The nanobody covered a mostly helical surface of IscU, an iron–sulfur cluster scaffold protein from Lactobacillaceae. This surface combined nonpolar side chains with several lysines and a run of glutamates. The complex structures were predicted, and every effect on binding was judged from their computed interfaces rather than measured.

Target sequence: MSNLNNLYRQAILEEANHPRHKGKLENESVEVELRNPTCGDVITLTALIEDNKIKDIAFDGYGCTISQSSASIMTNEVLNKDFDTIKNMVLSFSDMITKEVKPDRKVLGEAIILEGVKQFPARIKCAMLSWKAIYQLIEKYEGKGEKND

Starting nanobody: QVQLVESGGGPVEAGGSLRLSCAASGRFNSKYLVAWFRQAPGKEREFLSVLRWSDGSTSIADSVKGRFTMSRDPAKITVYLQMNGLKPEDTAVYYCAAGNPYFVIDPSDPDDYDDWGQGTQVTVSS

Structure prediction before any mutation:
């Protein structure tokens, strides 16, 4: 178990140092910005949406290692997924880091490497920031389509 | 996405009672947490109570336990704060807030709540 924990730490550092999907889309359907006042983390998500699926996504901003690696992993895992699948992923991720539940690897994919964050209460909000952002991004997009007049 | 409107504030004498209301509308989710906070001039927002909408369960801050109680009316999508034995130090703007329980990590932290009312003033005279 200690060797597995070391591998997860290394993967987390690699994601933070070489993030996937870092940047800002120029032709996005929707954008959100969130910040974590406790840690000073900032994330901006831009996403291109077609047929209630995330067709392209990018995150920008800065923050601690946990927030950056979580954003990199999240953007990769939600790509080409529909809204209902993504919302379920967000709830499962929250359960994994806040409760004593066994995470479902089929739902969470690579995000499971962040399970150890639950041992560090001060870092839970860092890990959650990007997942809260994608949830709010979806709700913002849905609000535009239903009633934004 | 959730609109919250507080009412029921106003002047009240020390020892008196008030009931505050917070009516929710918009995209209110039945799983939401709804909380009461207050802010006196020059002070930070102070947590008072939280209610889980799904089952109506509540938690009350120690500082007001025994004097304040929180409840809900599901038909009106409204929460209440019953305040008894009011003291001059209870003078503040009272806010209700709502948040998705999956993102409210610390119910006493105002930064964990995404939707806020505009507040209602309570002034307790001595």
């Amino acid at each position: 178990m200690s060797n597995l924990n070391n591998l997860y730490r290394q993967a987390i550092l690699e994601e933070a140092n070489h993030p996937r999907h870092k940047g800002k889309l120029e032709n996005e359907s929707v954008e959100v910005e969130l910040r974590n006042p406790t840690c000073g983390d900032v994330i901006t998500l831009t996403a291109l949406i077609e047929d209630n699926k995330i067709k392209d996504i990018a995150f920008d901003g800065y923050g601690c290692t946990i927030s950056q690696s979580s954003a990199s992993i999240m953007t990769n895992e939600v790509l080409n997924k529909d809204f209902d699948t993504i919302k379920n992923m967000v709830l499962s991720f929250s359960d994994m880091i806040t409760k004593e539940v066994k995470p479902d690897r089929k739902v969470l994919g690579e995000a499971i490497i962040l399970e150890g964050v639950k041992q560090f209460p001060a870092r839970i909000k860092c890990a959650m920031l990007s997942w809260k952002a994608i949830y709010q991004l979806i709700e913002k997009y849905e609000g535009k389509g239903e009633k934004n007049d | 996405q959730v609109q919250l409107v507080e009412s029921g504030g106003g002047p009240v004498e020390a020892g008196g009672s008030l009931r505050l209301s917070c009516a929710a509308s918009g995209r209110f989710n039945s799983k939401y947490l709804v909380a009461w906070f207050r802010q006196a001039p020059g002070k930070e927002r102070e947590f008072l109570s939280v209610l889980r909408w799904s089952d109506g369960s509540t938690s009350i801050a120690d500082s007001v336990k025994g004097r304040f109680t929180m409840s809900r009316d599901p038909a009106k999508i409204t929460v209440y704060l019953q305040m008894n034995g009011l003291k001059p130090e209870d003078t503040a703007v009272y806010y209700c807030a709502a948040g998705n329980p999956y993102f409210v990590i610390d119910p006493s932290d105002p930064d964990d709540y995404d939707d806020w009312g505009q507040g209602t003033q309570v002034t307790v005279s001595s």

Numbering is sequential along each chain and follows no antibody scheme. At the start, the binder touched the target through its CDR3 loop and through R27 in CDR1.

## Mutant 1: R27N/I105T

In the R27N/I105T mutant, predicted binding was far weaker than in the starting design. Binder R27 had formed a salt bridge with target E146, and I105 in CDR3 had rested against target I124 and K125. The changes removed a charge and made a nonpolar contact more polar, but the complex could not be modelled reliably, and either might have been responsible.

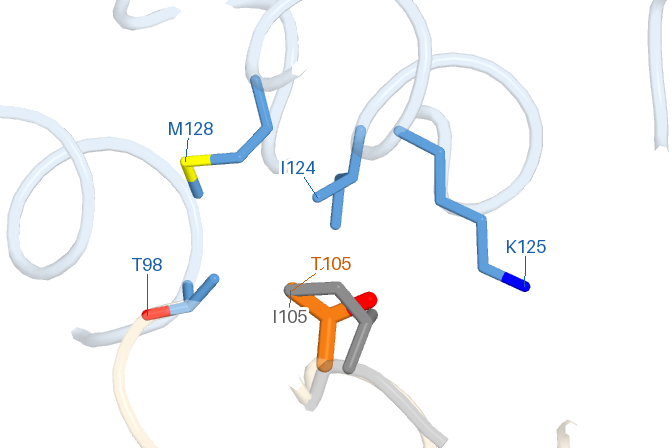
I105T beside target T98, I124, K125 and M128, with the old side chain gray, the new one orange and target residues blue. These views use one predicted model apiece and draw its polar contacts as dashes; the text goes by what most predictions agree on, which may be fewer bonds.

## Mutant 2: R52S/I105L

With R52S/I105L made, the binder was expected to bind far worse. Its R52, in CDR2, had no lasting target contact, while leucine kept position 105 nonpolar but moved its branch point. No dependable binding arrangement emerged, so the contacts did not explain the loss.

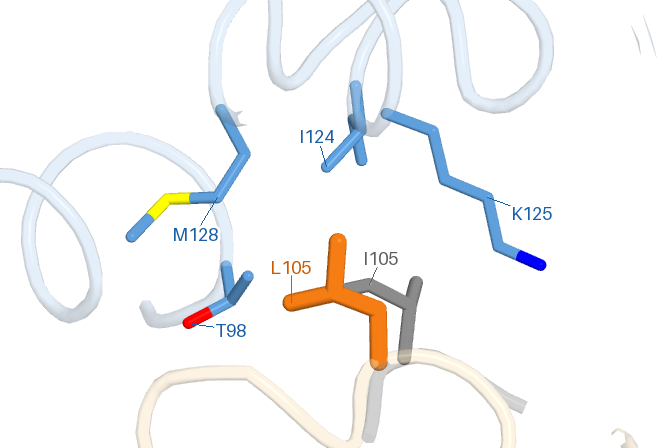
I105L with target T98, I124, K125 and M128.

## Mutant 3: Y102W/D114H

Taken together, Y102W/D114H appeared to disfavor predicted binding strongly. In CDR3, Y102 had lain against target L91 and S94, with a backbone hydrogen bond to the latter. Binder D114 had paired with target K132 and hydrogen-bonded to Q136. The larger ring or the lost negative charge could explain why the mutant found no clear placement.

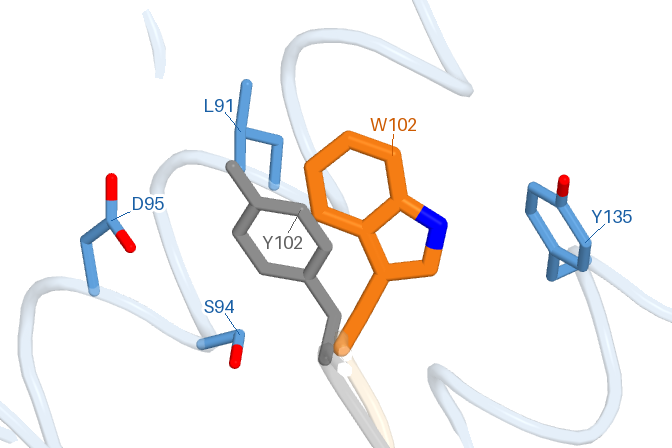
Y102W among target L91, S94, D95 and Y135.

## Mutant 4: I105V

When it came to I105V, predicted binding stayed about where it was. Valine, one carbon smaller than isoleucine but likewise branched close to the backbone, still touched target I124 and K125. That suggested the extra carbon was dispensable. The starting design remained the best design so far.

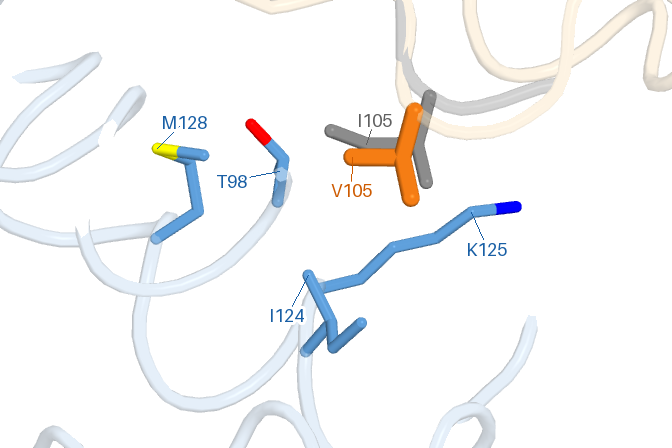
I105V next to target T98, I124, K125 and M128.

## Mutant 5: Y102E

In the Y102E mutant, modelled binding was weaker than in the best design so far. Glutamate kept the contact with target L91 and the backbone hydrogen bond to S94, and added another hydrogen bond to that serine. However, it brought a negative charge near target D95. Repulsion and the loss of ring packing probably outweighed the added bond.

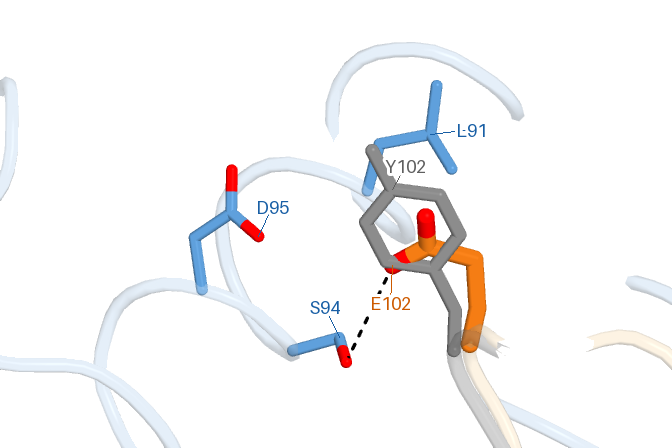
Y102E beside target L91, S94 and D95.

## Mutant 6: D111G

With D111G made, the binder was predicted to bind about equally well. This CDR3 aspartate had leaned on P37 in a target loop, whereas glycine made no consistent contact. The interaction therefore seemed to contribute little. The change was not kept.

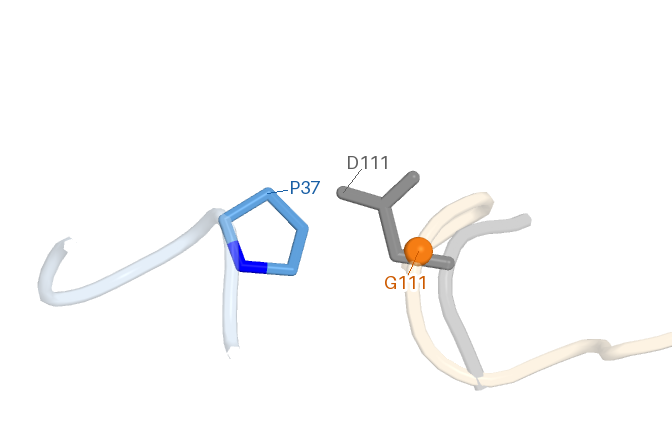
D111G near target P37.

## Mutant 7: R27N/F103Y

As a pair, R27N/F103Y appeared to disfavor binding heavily in the prediction. F103 in CDR3 had nestled among target V90, M128, K132 and Y135, a largely nonpolar setting that might accommodate a hydroxyl poorly. Binder position 27 also lost the charge that had paired with target E146. The modelled complex was uncertain, and the two effects could not be separated.

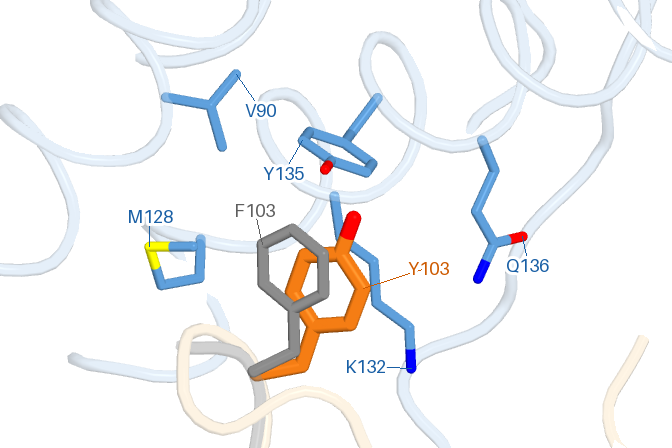
F103Y among target V90, M128, K132, Y135 and Q136.

## Mutant 8: R27Y/D112T

As for R27Y/D112T, computed binding got far worse. Binder R27 had formed a salt bridge with target E146, and D112 in CDR3 another with target K125. Neither neutral replacement could supply such a bridge, which may be why no reliable complex was predicted.

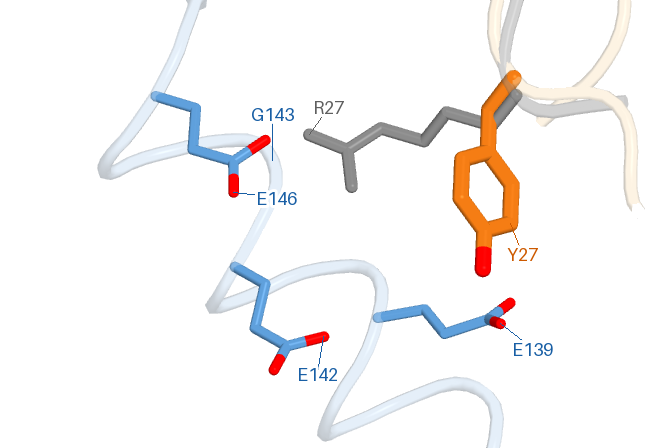
R27Y, with the mutant overlaid on the earlier design's pose, near target E139, E142, G143 and E146.

## Mutant 9: F103L/D111V

In the F103L/D111V mutant, the predicted hold on the target was far weaker. Leucine offered less surface than the ring that had lain among target V90, M128, K132 and Y135, and valine replaced the acid beside target P37. The earlier tolerance of D111G cast suspicion on F103L, although valine could have strained the loop where glycine did not. The binder's placement was too uncertain to decide.

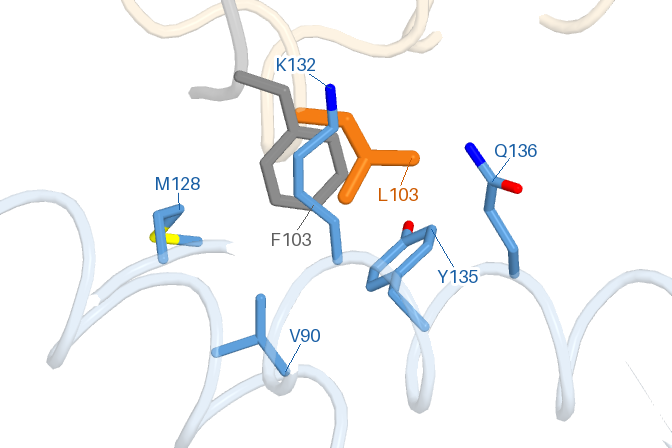
F103L with target V90, M128, K132, Y135 and Q136.

## Mutant 10: F103E

Once F103E was made, the binder was expected to bind worse. Glutamate exchanged the ring's packing for a salt bridge with target K132 and a hydrogen bond to Q136, and the binder shifted. Its R27 lost the bridge to target E146, and its Y102 left target S94.

Binder P101 and Y102 gained contacts with target L91 and K87, respectively, while binder R52 came near the like charge of target K99. The phenylalanine ring had apparently helped hold the wider interface in position.

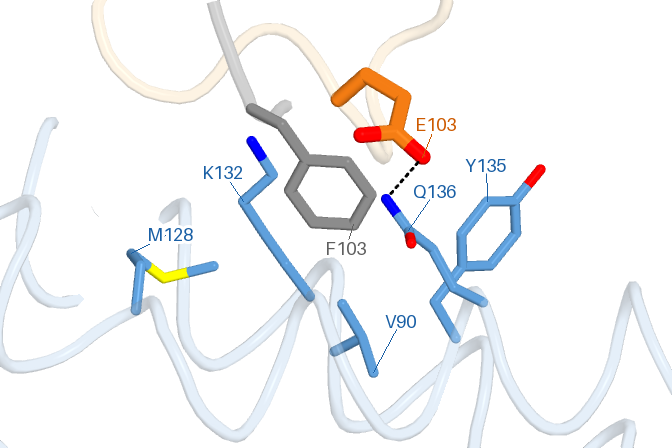
F103E amid target V90, M128, K132, Y135 and Q136.

## Mutant 11: K31D/P101Y

Taken together, K31D/P101Y appeared to favor predicted binding. Neither original residue had touched the target consistently. Now Y101 in CDR3 lay against target K99 and hydrogen-bonded to it, while D31 in CDR1 just grazed target Y135. Tyrosine suits lysine because its ring can cover the hydrocarbon chain while its hydroxyl meets the amine. That was a plausible source of the gain, though neither change was tested alone. Both were carried forward in the new best design so far.

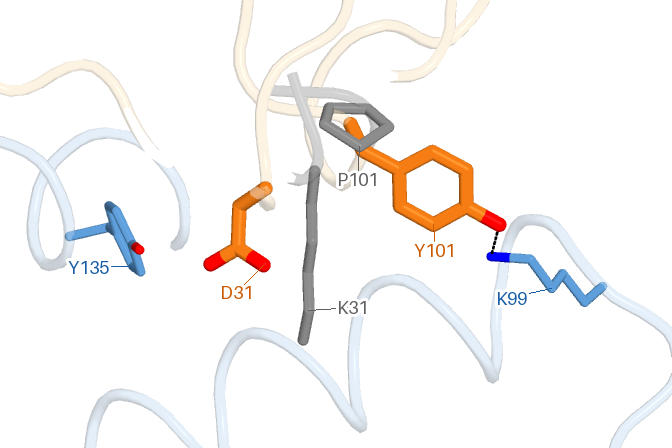
P101Y and K31D with target K99 and Y135.

## Mutant 12: D31S/F103M

When it came to D31S/F103M, predicted binding got much worse. Binder D31 had only brushed target Y135, whereas binder F103 had been seated among target V90, M128, K132 and Y135. Replacing a rigid ring with flexible methionine seemed the likelier cause, but the paired changes and an unreliable model left that open.

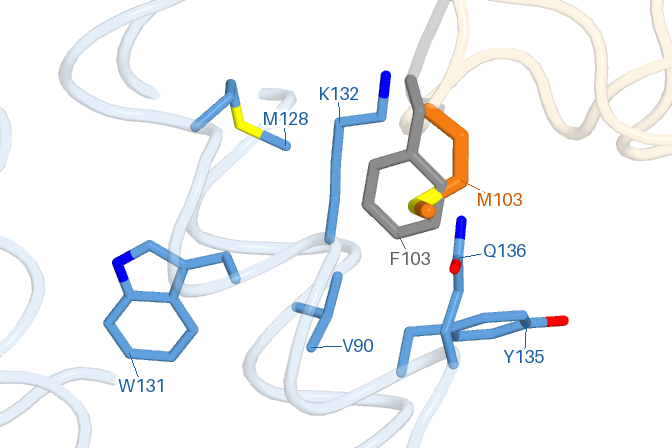
F103M among target V90, M128, W131, K132, Y135 and Q136.

## Mutant 13: I105W

In the I105W mutant, computed binding was far weaker than in the best design so far, and no convincing complex emerged. Isoleucine and valine had both fitted against target I124 and K125, so tryptophan was probably too bulky for this spot.

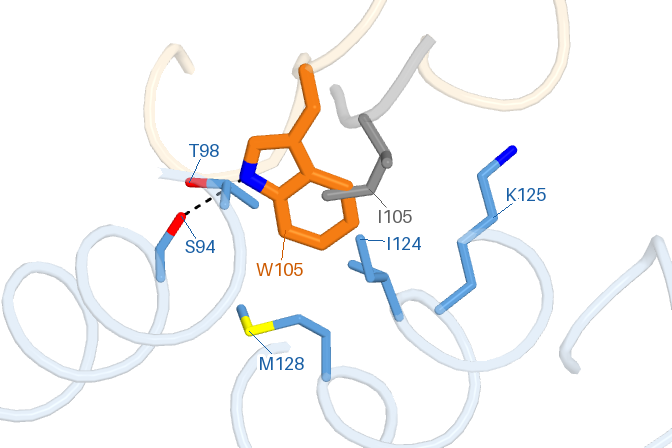
I105W beside target S94, T98, I124, K125 and M128.

## Mutant 14: Y101F/Y102L

With Y101F/Y102L made, the binder was predicted to bind worse. Lacking the hydroxyl, binder F101 lost both the hydrogen bond and the packing with target K99, and only skimmed target L91. Binder L102 kept the backbone bond to target S94 and the L91 contact, but packed against Y135 instead of S94. Losing K99 may have mattered, though the two changes were not separated.

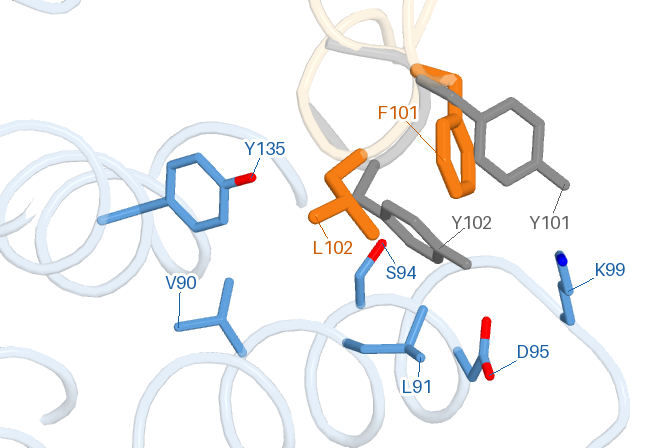
Y102L and Y101F with target V90, L91, S94, D95, K99 and Y135.

## Mutant 15: N100F

Taken on its own, N100F appeared to favor modelled binding. The CDR3 asparagine had scarcely reached target Y135, whereas phenylalanine settled against both L91 and Y135, probably covering nonpolar surface that the small amide could not. Binder R27 also gained a salt bridge with target E139. N100F joined K31D/P101Y in the best design so far.

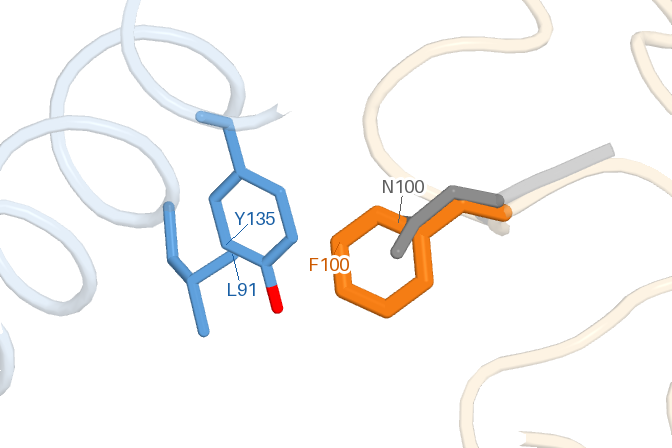
N100F next to target L91 and Y135.

## Mutant 16: D114E

As for D114E, predicted binding got worse. Glutamate preserved the salt bridge with target K132 and the hydrogen bond to Q136, and added packing against the lysine. The contacts did not explain the decline, although a longer side chain may cost more to hold in place.

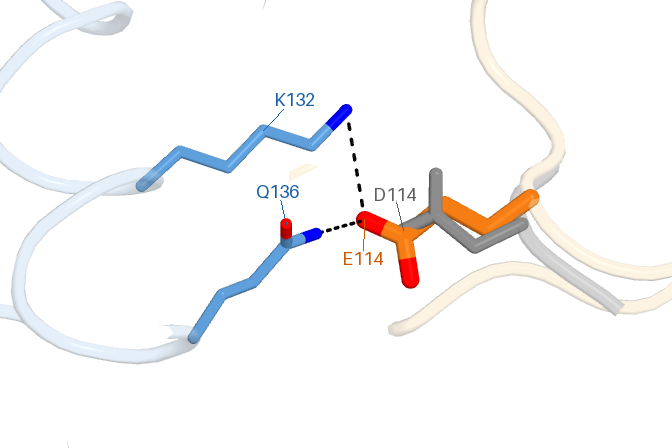
D114E beside target K132 and Q136.

## Mutant 17: S30P/F100P

In the S30P/F100P mutant, modelled binding was far weaker. Position 30 in CDR1 made no persistent contact before or after, while proline at binder position 100 gave up the packing against target L91 and Y135. Binder Y101 also lost its hydrogen bond to target K99, and binder Y102 its packing against target S94. Proline restricts the backbone, so one or both changes may have reshaped the loops.

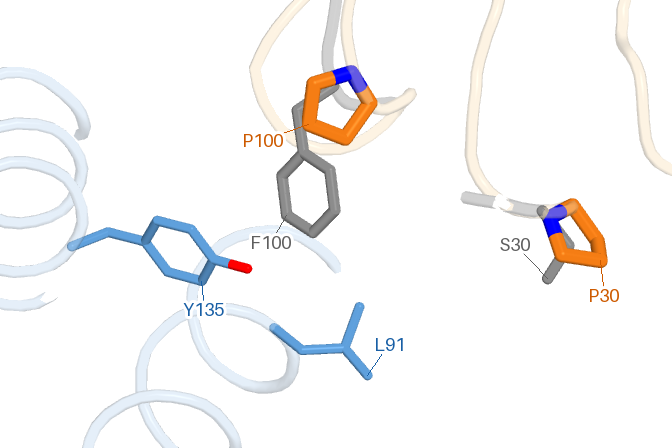
F100P and S30P with target L91 and Y135.

## Mutant 18: D112P

With D112P made, the binder was expected to bind far worse, and it could not be placed reliably. The change removed the acid that had paired with target K125 and put a proline into CDR3. Lost charge, altered loop shape or both could have been responsible.

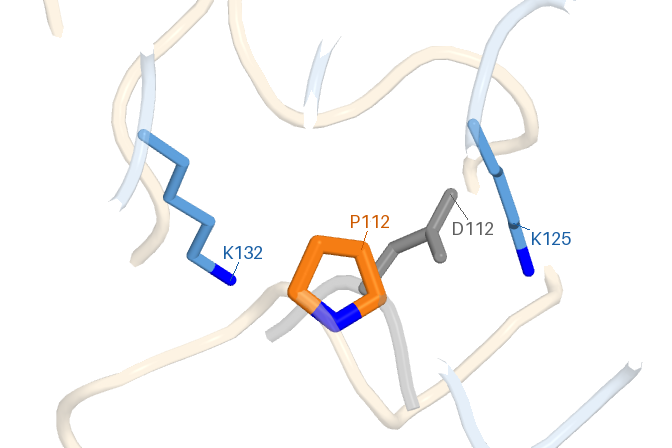
D112P near target K125 and K132.

## The final design and the target's preferences

The best design overall was mutant 15, which carried K31D/N100F/P101Y. Its predicted binding was far better than that of the starting design, and its interface was modelled with confidence.

Final sequence: QVQLVESGGGPVEAGGSLRLSCAASGRFNSDYLVAWFRQAPGKEREFLSVLRWSDGSTSIADSVKGRFTMSRDPAKITVYLQMNGLKPEDTAVYYCAAGFYYFVIDPSDPDDYDDWGQGTQVTVSS

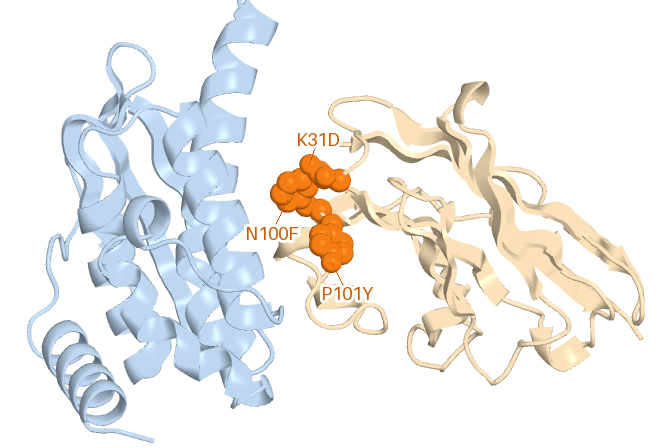
The whole final complex, with the target pale blue, the binder pale orange and the side chains changed by K31D/N100F/P101Y as orange spheres.

The predictions favored an aromatic run in the binder's CDR3. F100 covered target L91 and Y135, Y101 offered a ring and a hydrogen bond to target K99, Y102 lay on target L91 and S94, and F103 sat among target V90, M128, K132 and Y135. At binder position 105, a compact branched side chain, isoleucine or valine, suited target I124 and K125.

Around this core, the predictions favored complementary charges: binder D109 and D112 against target K125, binder D114 against target K132, and binder R27 against target E139, E142 and E146, despite the nearby target K87. Support for these varied, since D109 was never changed and R27 was changed only alongside other positions. Binder D111 seemed dispensable.

Single changes argued against glutamate at binder positions 102, 103 and 114, tryptophan at 105 and proline at 112. Every mutant that replaced Y102 or F103 was predicted to bind worse, even when the new side chain added polar bonds, so the models favored keeping both rings.